User: The target is the biopolymer transporter ExbD from Chloroflexota: MMSNNPDDFRIQSFDTPKLYELRVDGRLGRESASWFEDMTLTVDESTSPVQTVIQGHIRDEAALYGLISRIRDLGLTLLSVNRVEKEEDS

The starting nanobody, numbered sequentially, is: QVQLQESGGGLVQPGGSLRLSCAASGSIFTILLSGWYRQTPGNQRELVATIFNSGSIDYADSLKGRFTISRENAENTVYLQMNSLKPEDTAIYYCKYLLRLGDNYYEDYWGQGTQVTVSS

Reply: All structures and binding effects here are computed, not measured, and may be mistaken.

User: The first step makes D58→I, Y105→F and D108→S in the nanobody. D58 forms a salt bridge with the target's R70, Y105 rests on its R27, and D108 sits against its like-charged E31. What happens to the bound state?

Reply: It is predicted to be destabilised, so the start remains the incumbent. S108 hydrogen-bonds to the target's S32 and W35, and F105 adds G29, but I58 finds no lasting partner. Losing the salt bridge, along with some of N53's contacts, may outweigh the gains.

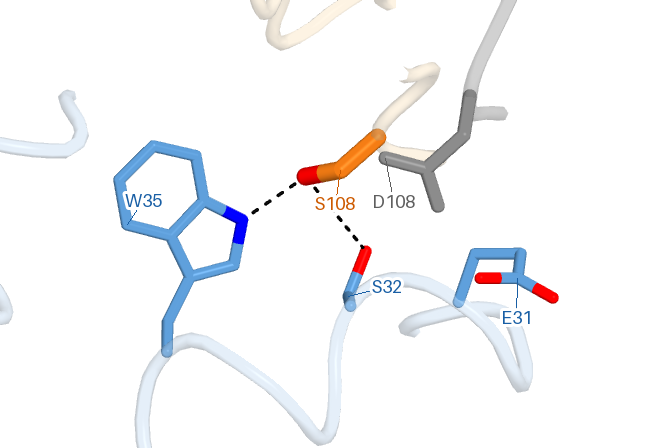
D108→S beside the target's E31, S32 and W35, with the old side chain gray, the new one orange and target residues blue. Throughout, dashed lines are the polar contacts of just the one model drawn; the description keeps to bonds found in a majority of the models.

User: L32 in CDR1 lies against the target's L74 and L76, and S54 in CDR2 hydrogen-bonds to its D73. Are L32→W and S54→H a good idea or a bad one?

Reply: A very bad one, with a steep predicted drop in binding. No reliable bound arrangement emerges, so crowding by the larger rings is only a guess.

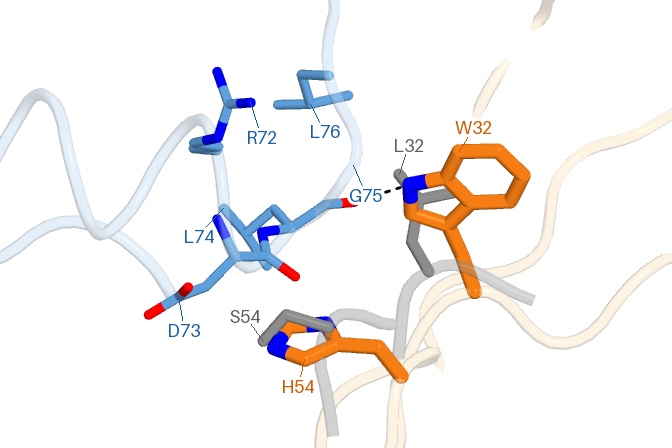
L32→W and S54→H near the target's D73, L74 and L76.

User: F52 touches the target's W35, R70, D73 and L74, N53 pairs backbones with its D73, and D108 adjoins its E31. How would you describe the impact of F52→L, N53→S and D108→P?

Reply: Strongly negative, most likely. The model cannot place this nanobody with confidence. Proline might distort CDR3, but no mutation can be singled out.

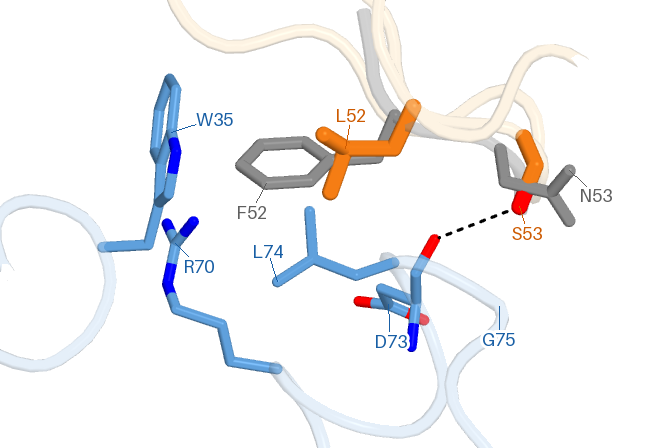
F52→L and N53→S near the target's W35, R70, D73 and L74.

User: L98 in CDR3 only grazes the target's S32, W35 and L74. What does L98→Q do to the bound state?

Reply: It is predicted to destabilise it, leaving the binding geometry uncertain. A polar amide probably suits this largely greasy patch poorly.

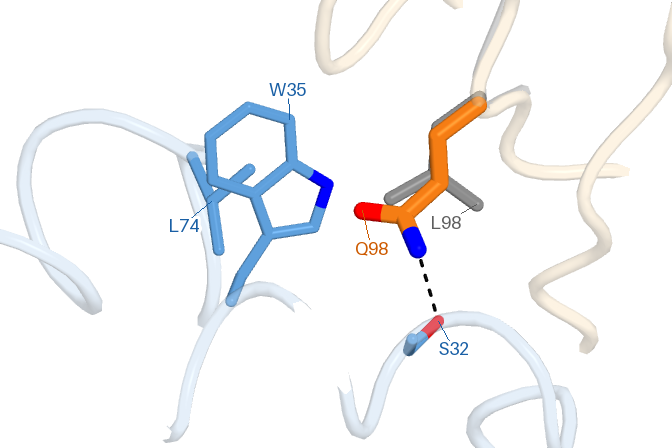
L98→Q near the target's S32, W35 and L74.

User: Good idea or bad: F52→L, S54→Y and D58→R? The old residues engage the target's W35, R70, D73 and L74.

Reply: Bad; predicted binding drops. L52 keeps only the target's D73 and L74, and both Y54 and S56 lack serine's former side-chain bonds to D73. R58 forms a salt bridge with the target's E37 but sits near its positive R70, which may offset that gain.

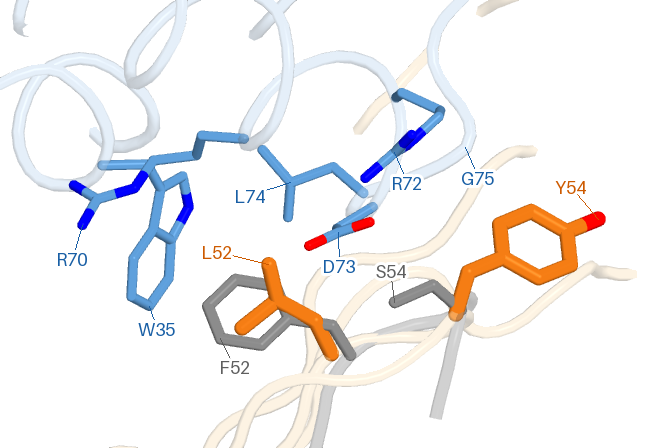
F52→L and S54→Y near the target's W35, R70, D73, L74 and G75.

User: In CDR3, N104 hydrogen-bonds to the target's D25 and R27, while Y106 bonds to its R27 backbone and covers G26 through L28 and L76. What is the impact of N104→H and Y106→K, together with F52→Y beside its D73 and L74?

Reply: Very negative, most likely, and no dependable complex is modelled. Lysine might be unwelcome beside the target's R27 and leucines, but that is speculation.

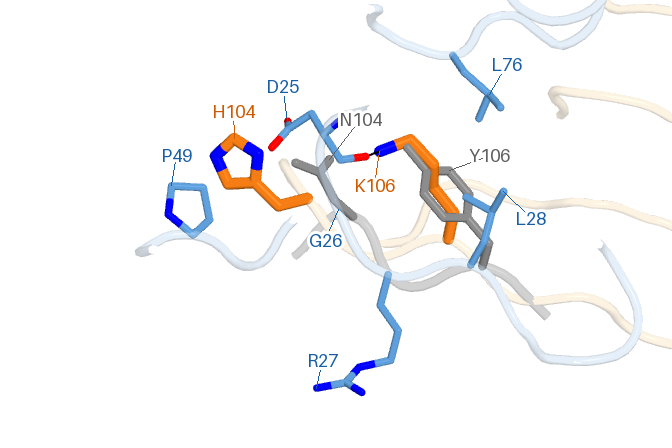
Y106→K and N104→H near the target's D25, R27, L28 and L76.

User: F52 and N53 both contact the target's D73 and L74. How does the bound state respond to F52→I and N53→T?

Reply: It is expected to be less stable. Both newcomers branch close to the backbone, which could strain CDR2, though the placement is too uncertain to tell.

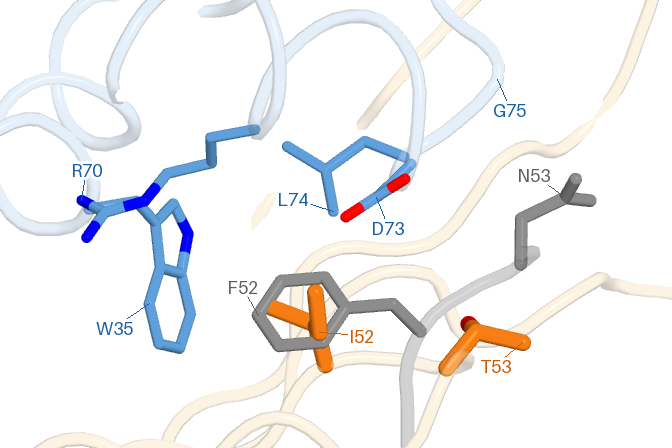
F52→I and N53→T near the target's W35, D73 and L74.

User: D108 presses against the target's E31, acid against acid. Is D108→I alone a good idea?

Reply: A bad idea here; predicted binding falls. I108 removes the repulsion and touches the target's E31, S32 and W35, but L32 and N53 lose their hold on its L74, and L32 on L76 too. The local gain may come at the other loops' expense.

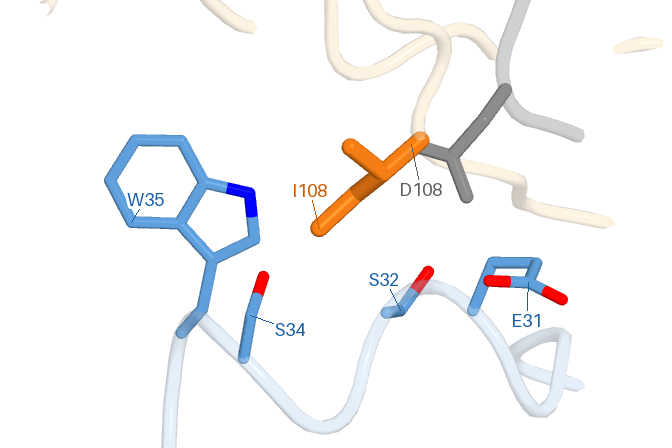
D108→I beside the target's E31, S32 and W35.

User: N53, S54 and S56 all hydrogen-bond to the target's D73. How would you describe the impact of N53→S, S54→D and S56→T?

Reply: Negative, most likely, with no trustworthy structure to inspect. D54 would put one acid beside another, a plausible but unproven cause.

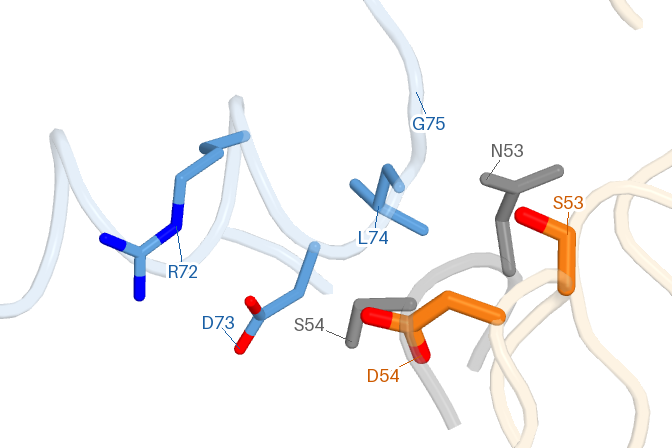
N53→S and S54→D near the target's R72, D73 and L74.

User: L32 contacts the target's L74 and L76, L33 its W35 and L74, and L98 skims the same patch. What do L32→Y, L33→Y and L98→I do to the bound state?

Reply: They are predicted to destabilise it. The model settles on no clear arrangement, so contacts cannot explain this.

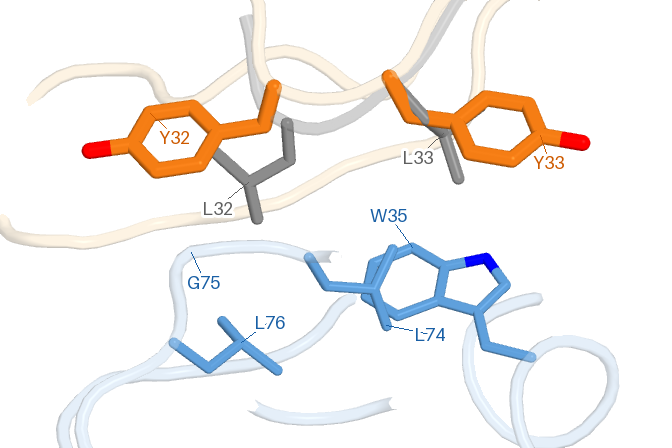
L32→Y and L33→Y near the target's W35, L74 and L76.

User: L98 makes only glancing contact, whereas Y106 spreads over the target's G26, R27, L28 and L76. Good idea or bad: L98→F with Y106→S?

Reply: Good; predicted affinity rises, and this pair becomes the incumbent. F98 lies against the target's L74 and L76, and S106 makes backbone hydrogen bonds with its R27 and G29. Y105 and E107 also reach that G29, and R100 bonds to the target's G75 backbone. Perhaps serine lets CDR3 lie closer while phenylalanine takes over the hydrophobic contact, though their shares cannot be separated.

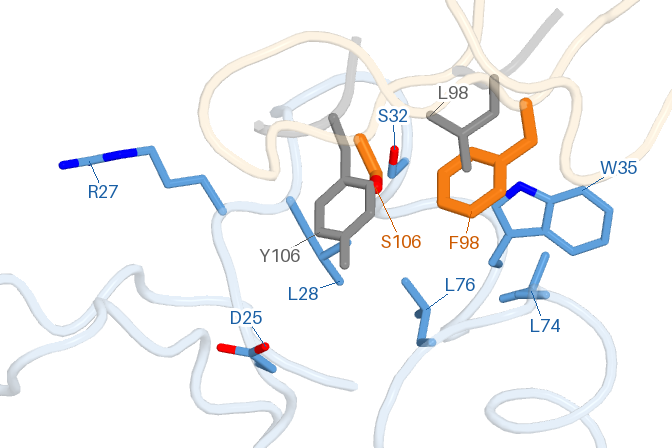
Y106→S and L98→F near the target's R27, L28, L74 and L76.

User: Now L33 touches the target's W35 and L74, F52 its D73, and F98 its L74 and L76. What is the impact of L33→F, F52→Y and F98→L?

Reply: Negative, most likely. F33 keeps the same partners and Y52 adds the target's L74, but L98 trades L76 for W35. E107 also loses hydrogen bonds to the target's R30 and S32 backbone, suggesting a looser CDR3.

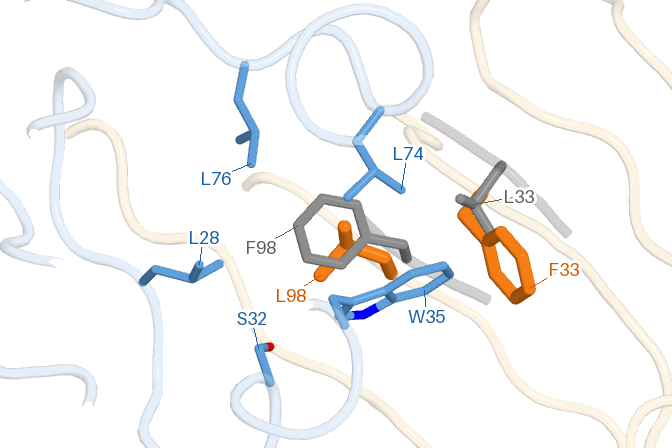
F98→L and L33→F near the target's W35, L74 and L76.

User: In this incumbent, D108 touches the target's E31 and hydrogen-bonds to its S32 and W35. How does D108→I affect the bound state now?

Reply: It is predicted to stabilise it, and I108 is carried forward. It sits against the target's E31 and S32, while L32 regains the target's L76, and F52 and N53 its L74. The same mutation cost contacts earlier, so F98 and S106 may seat CDR3 in a way that accommodates it.

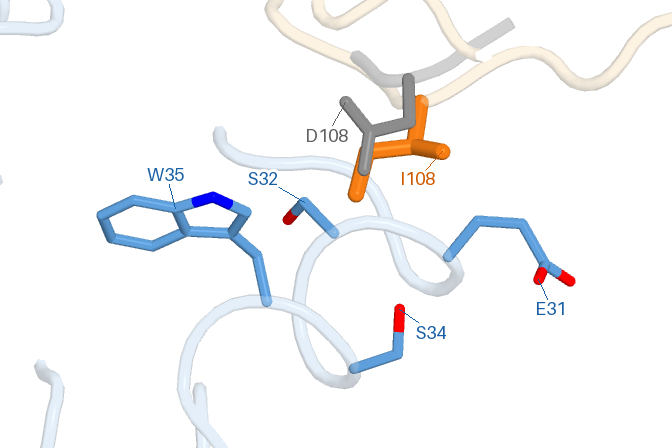
D108→I next to the target's E31, S32 and W35.

User: L33 and F98 share the target's W35 and L74, and F98 also touches its S32. Are L33→F and F98→M a good idea?

Reply: Neither good nor bad, really. Predicted binding holds steady and the incumbent stays. Both new residues still cover the target's W35 and L74, and small gains elsewhere may balance L32's lost contacts.

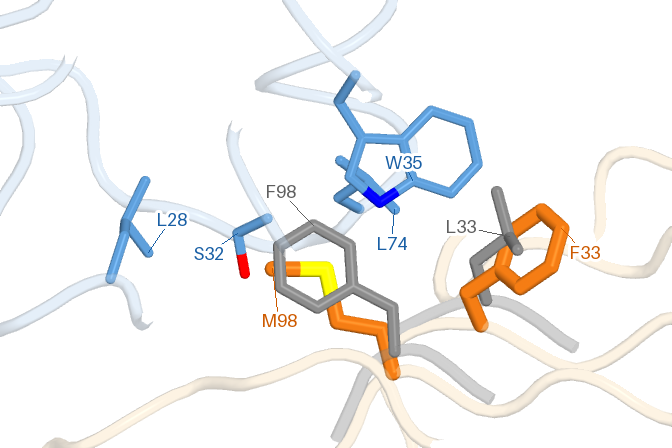
F98→M and L33→F near the target's S32, W35 and L74.

User: L33 rests on the target's W35 and L74, F52 again spans its W35, R70, D73 and L74, and N53 contacts its D73 and L74. How would you describe L33→W, F52→L and N53→S?

Reply: Positive, most likely, and all three join the incumbent. W33 covers the target's W35 and L74, L52 touches only D73, and S53 hydrogen-bonds to the backbone of R72, D73 and G75. Serine seems to cap the end of that target helix, while the smaller L52 may leave room for tryptophan. L52 and S53 fared badly alongside P108, so context matters.

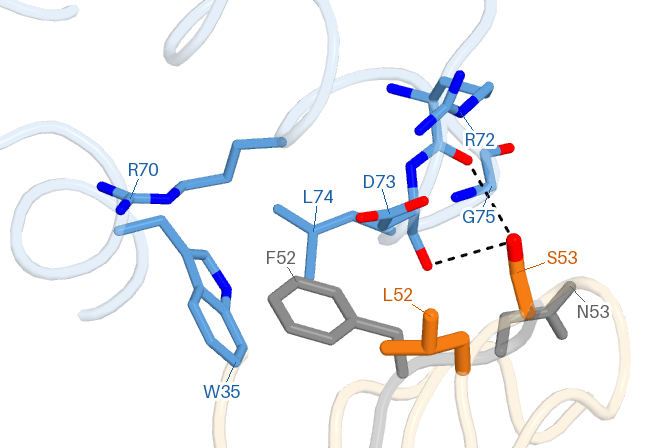
N53→S and F52→L near the target's W35, R72, D73, L74 and G75.

User: L52 touches the target's D73, F98 its W35, L74 and L76, and E107 hydrogen-bonds to its backbone from R30 to S32. What do L52→I, F98→M and E107→D do to the bound state?

Reply: They destabilise it, by prediction. I52 and D107 keep their partners, but M98 retains only the target's L76. Thinner hydrophobic cover may be responsible, although methionine was tolerated alongside F33.

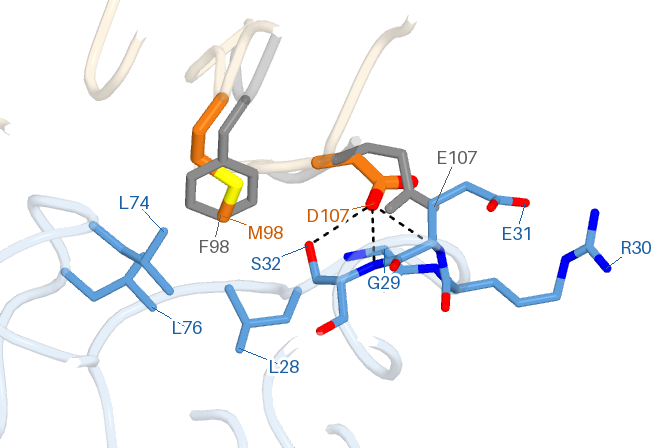
E107→D and F98→M near the target's R30, E31, S32, L74 and L76.

User: L32 now just brushes the target's D73 and L74. Good idea or bad: L32→F?

Reply: Bad; modelled binding drops. F32 reaches the target's L74 and G75, but S53 loses hydrogen bonds to its R72 and D73 backbone. The ring probably nudges CDR2 off the helix end.

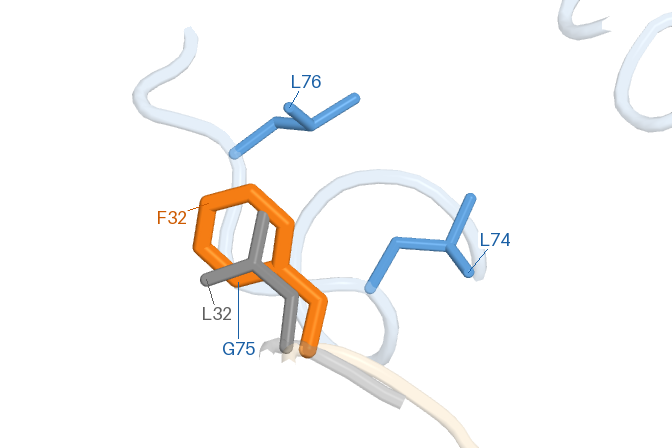
L32→F beside the target's L74, G75 and L76.

User: D103 hardly meets the target's R27, while E107 bonds to its R30, E31 and S32. What is the impact of D103→Q and E107→S?

Reply: Strongly negative, most likely. Q103 has no stable partner, S107 scarcely reaches the target, and N104 loses the target's D25 and G26. Losing the carboxylate at 107 is the likelier cause, since acids suit the exposed backbone NH groups at the start of a helix.

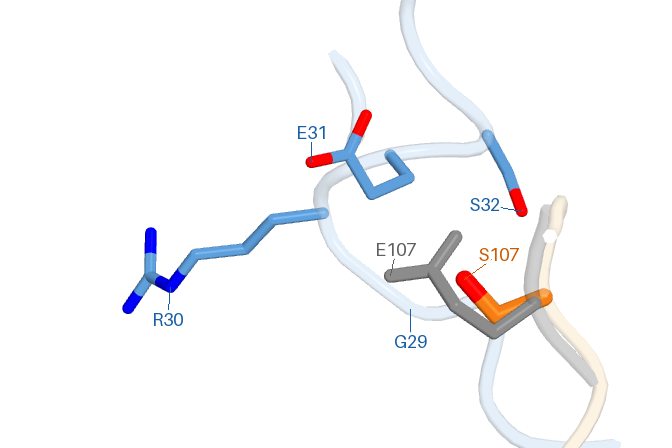
E107→S near the target's G29, R30, E31 and S32.

User: Which design comes out best, and what does this target want?

Reply: The design with L33→W, F52→L, N53→S, L98→F, Y106→S and D108→I has far better predicted binding than the start, and a confidently modelled interface: QVQLQESGGGLVQPGGSLRLSCAASGSIFTILWSGWYRQTPGNQRELVATILSSGSIDYADSLKGRFTISRENAENTVYLQMNSLKPEDTAIYYCKYFLRLGDNYSEIYWGQGTQVTVSS

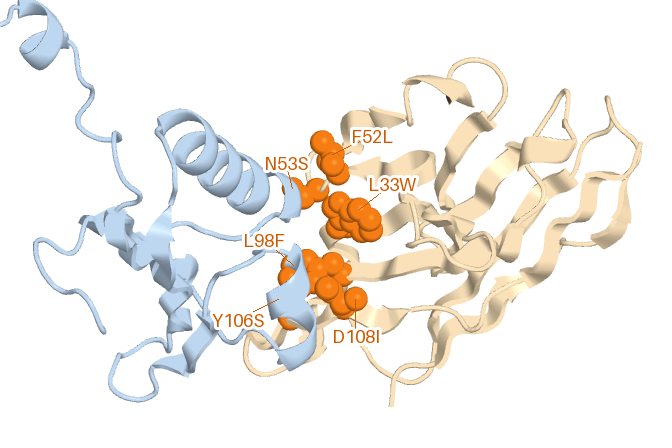
The final complex, with the target pale blue, the nanobody pale orange and the changed side chains as orange spheres.

The predictions favor large hydrophobic side chains over the target's W35, L74 and L76, supplied by the nanobody's W33 and F98. They also favor hydrogen bonds to exposed target backbone: a small polar S53 at R72, D73 and G75, N104 and a small S106 along R27 to G29, and an acid at 107 facing R30 to S32. Isoleucine at 108 helps only once F98 and S106 are present, and leucine suffices at 52 alongside W33 and S53.

They disfavor a polar residue at 98 and an aromatic ring at 32. Every design replacing the nanobody's S54, D58 or N104 is also predicted to bind less well, though each carries other mutations too.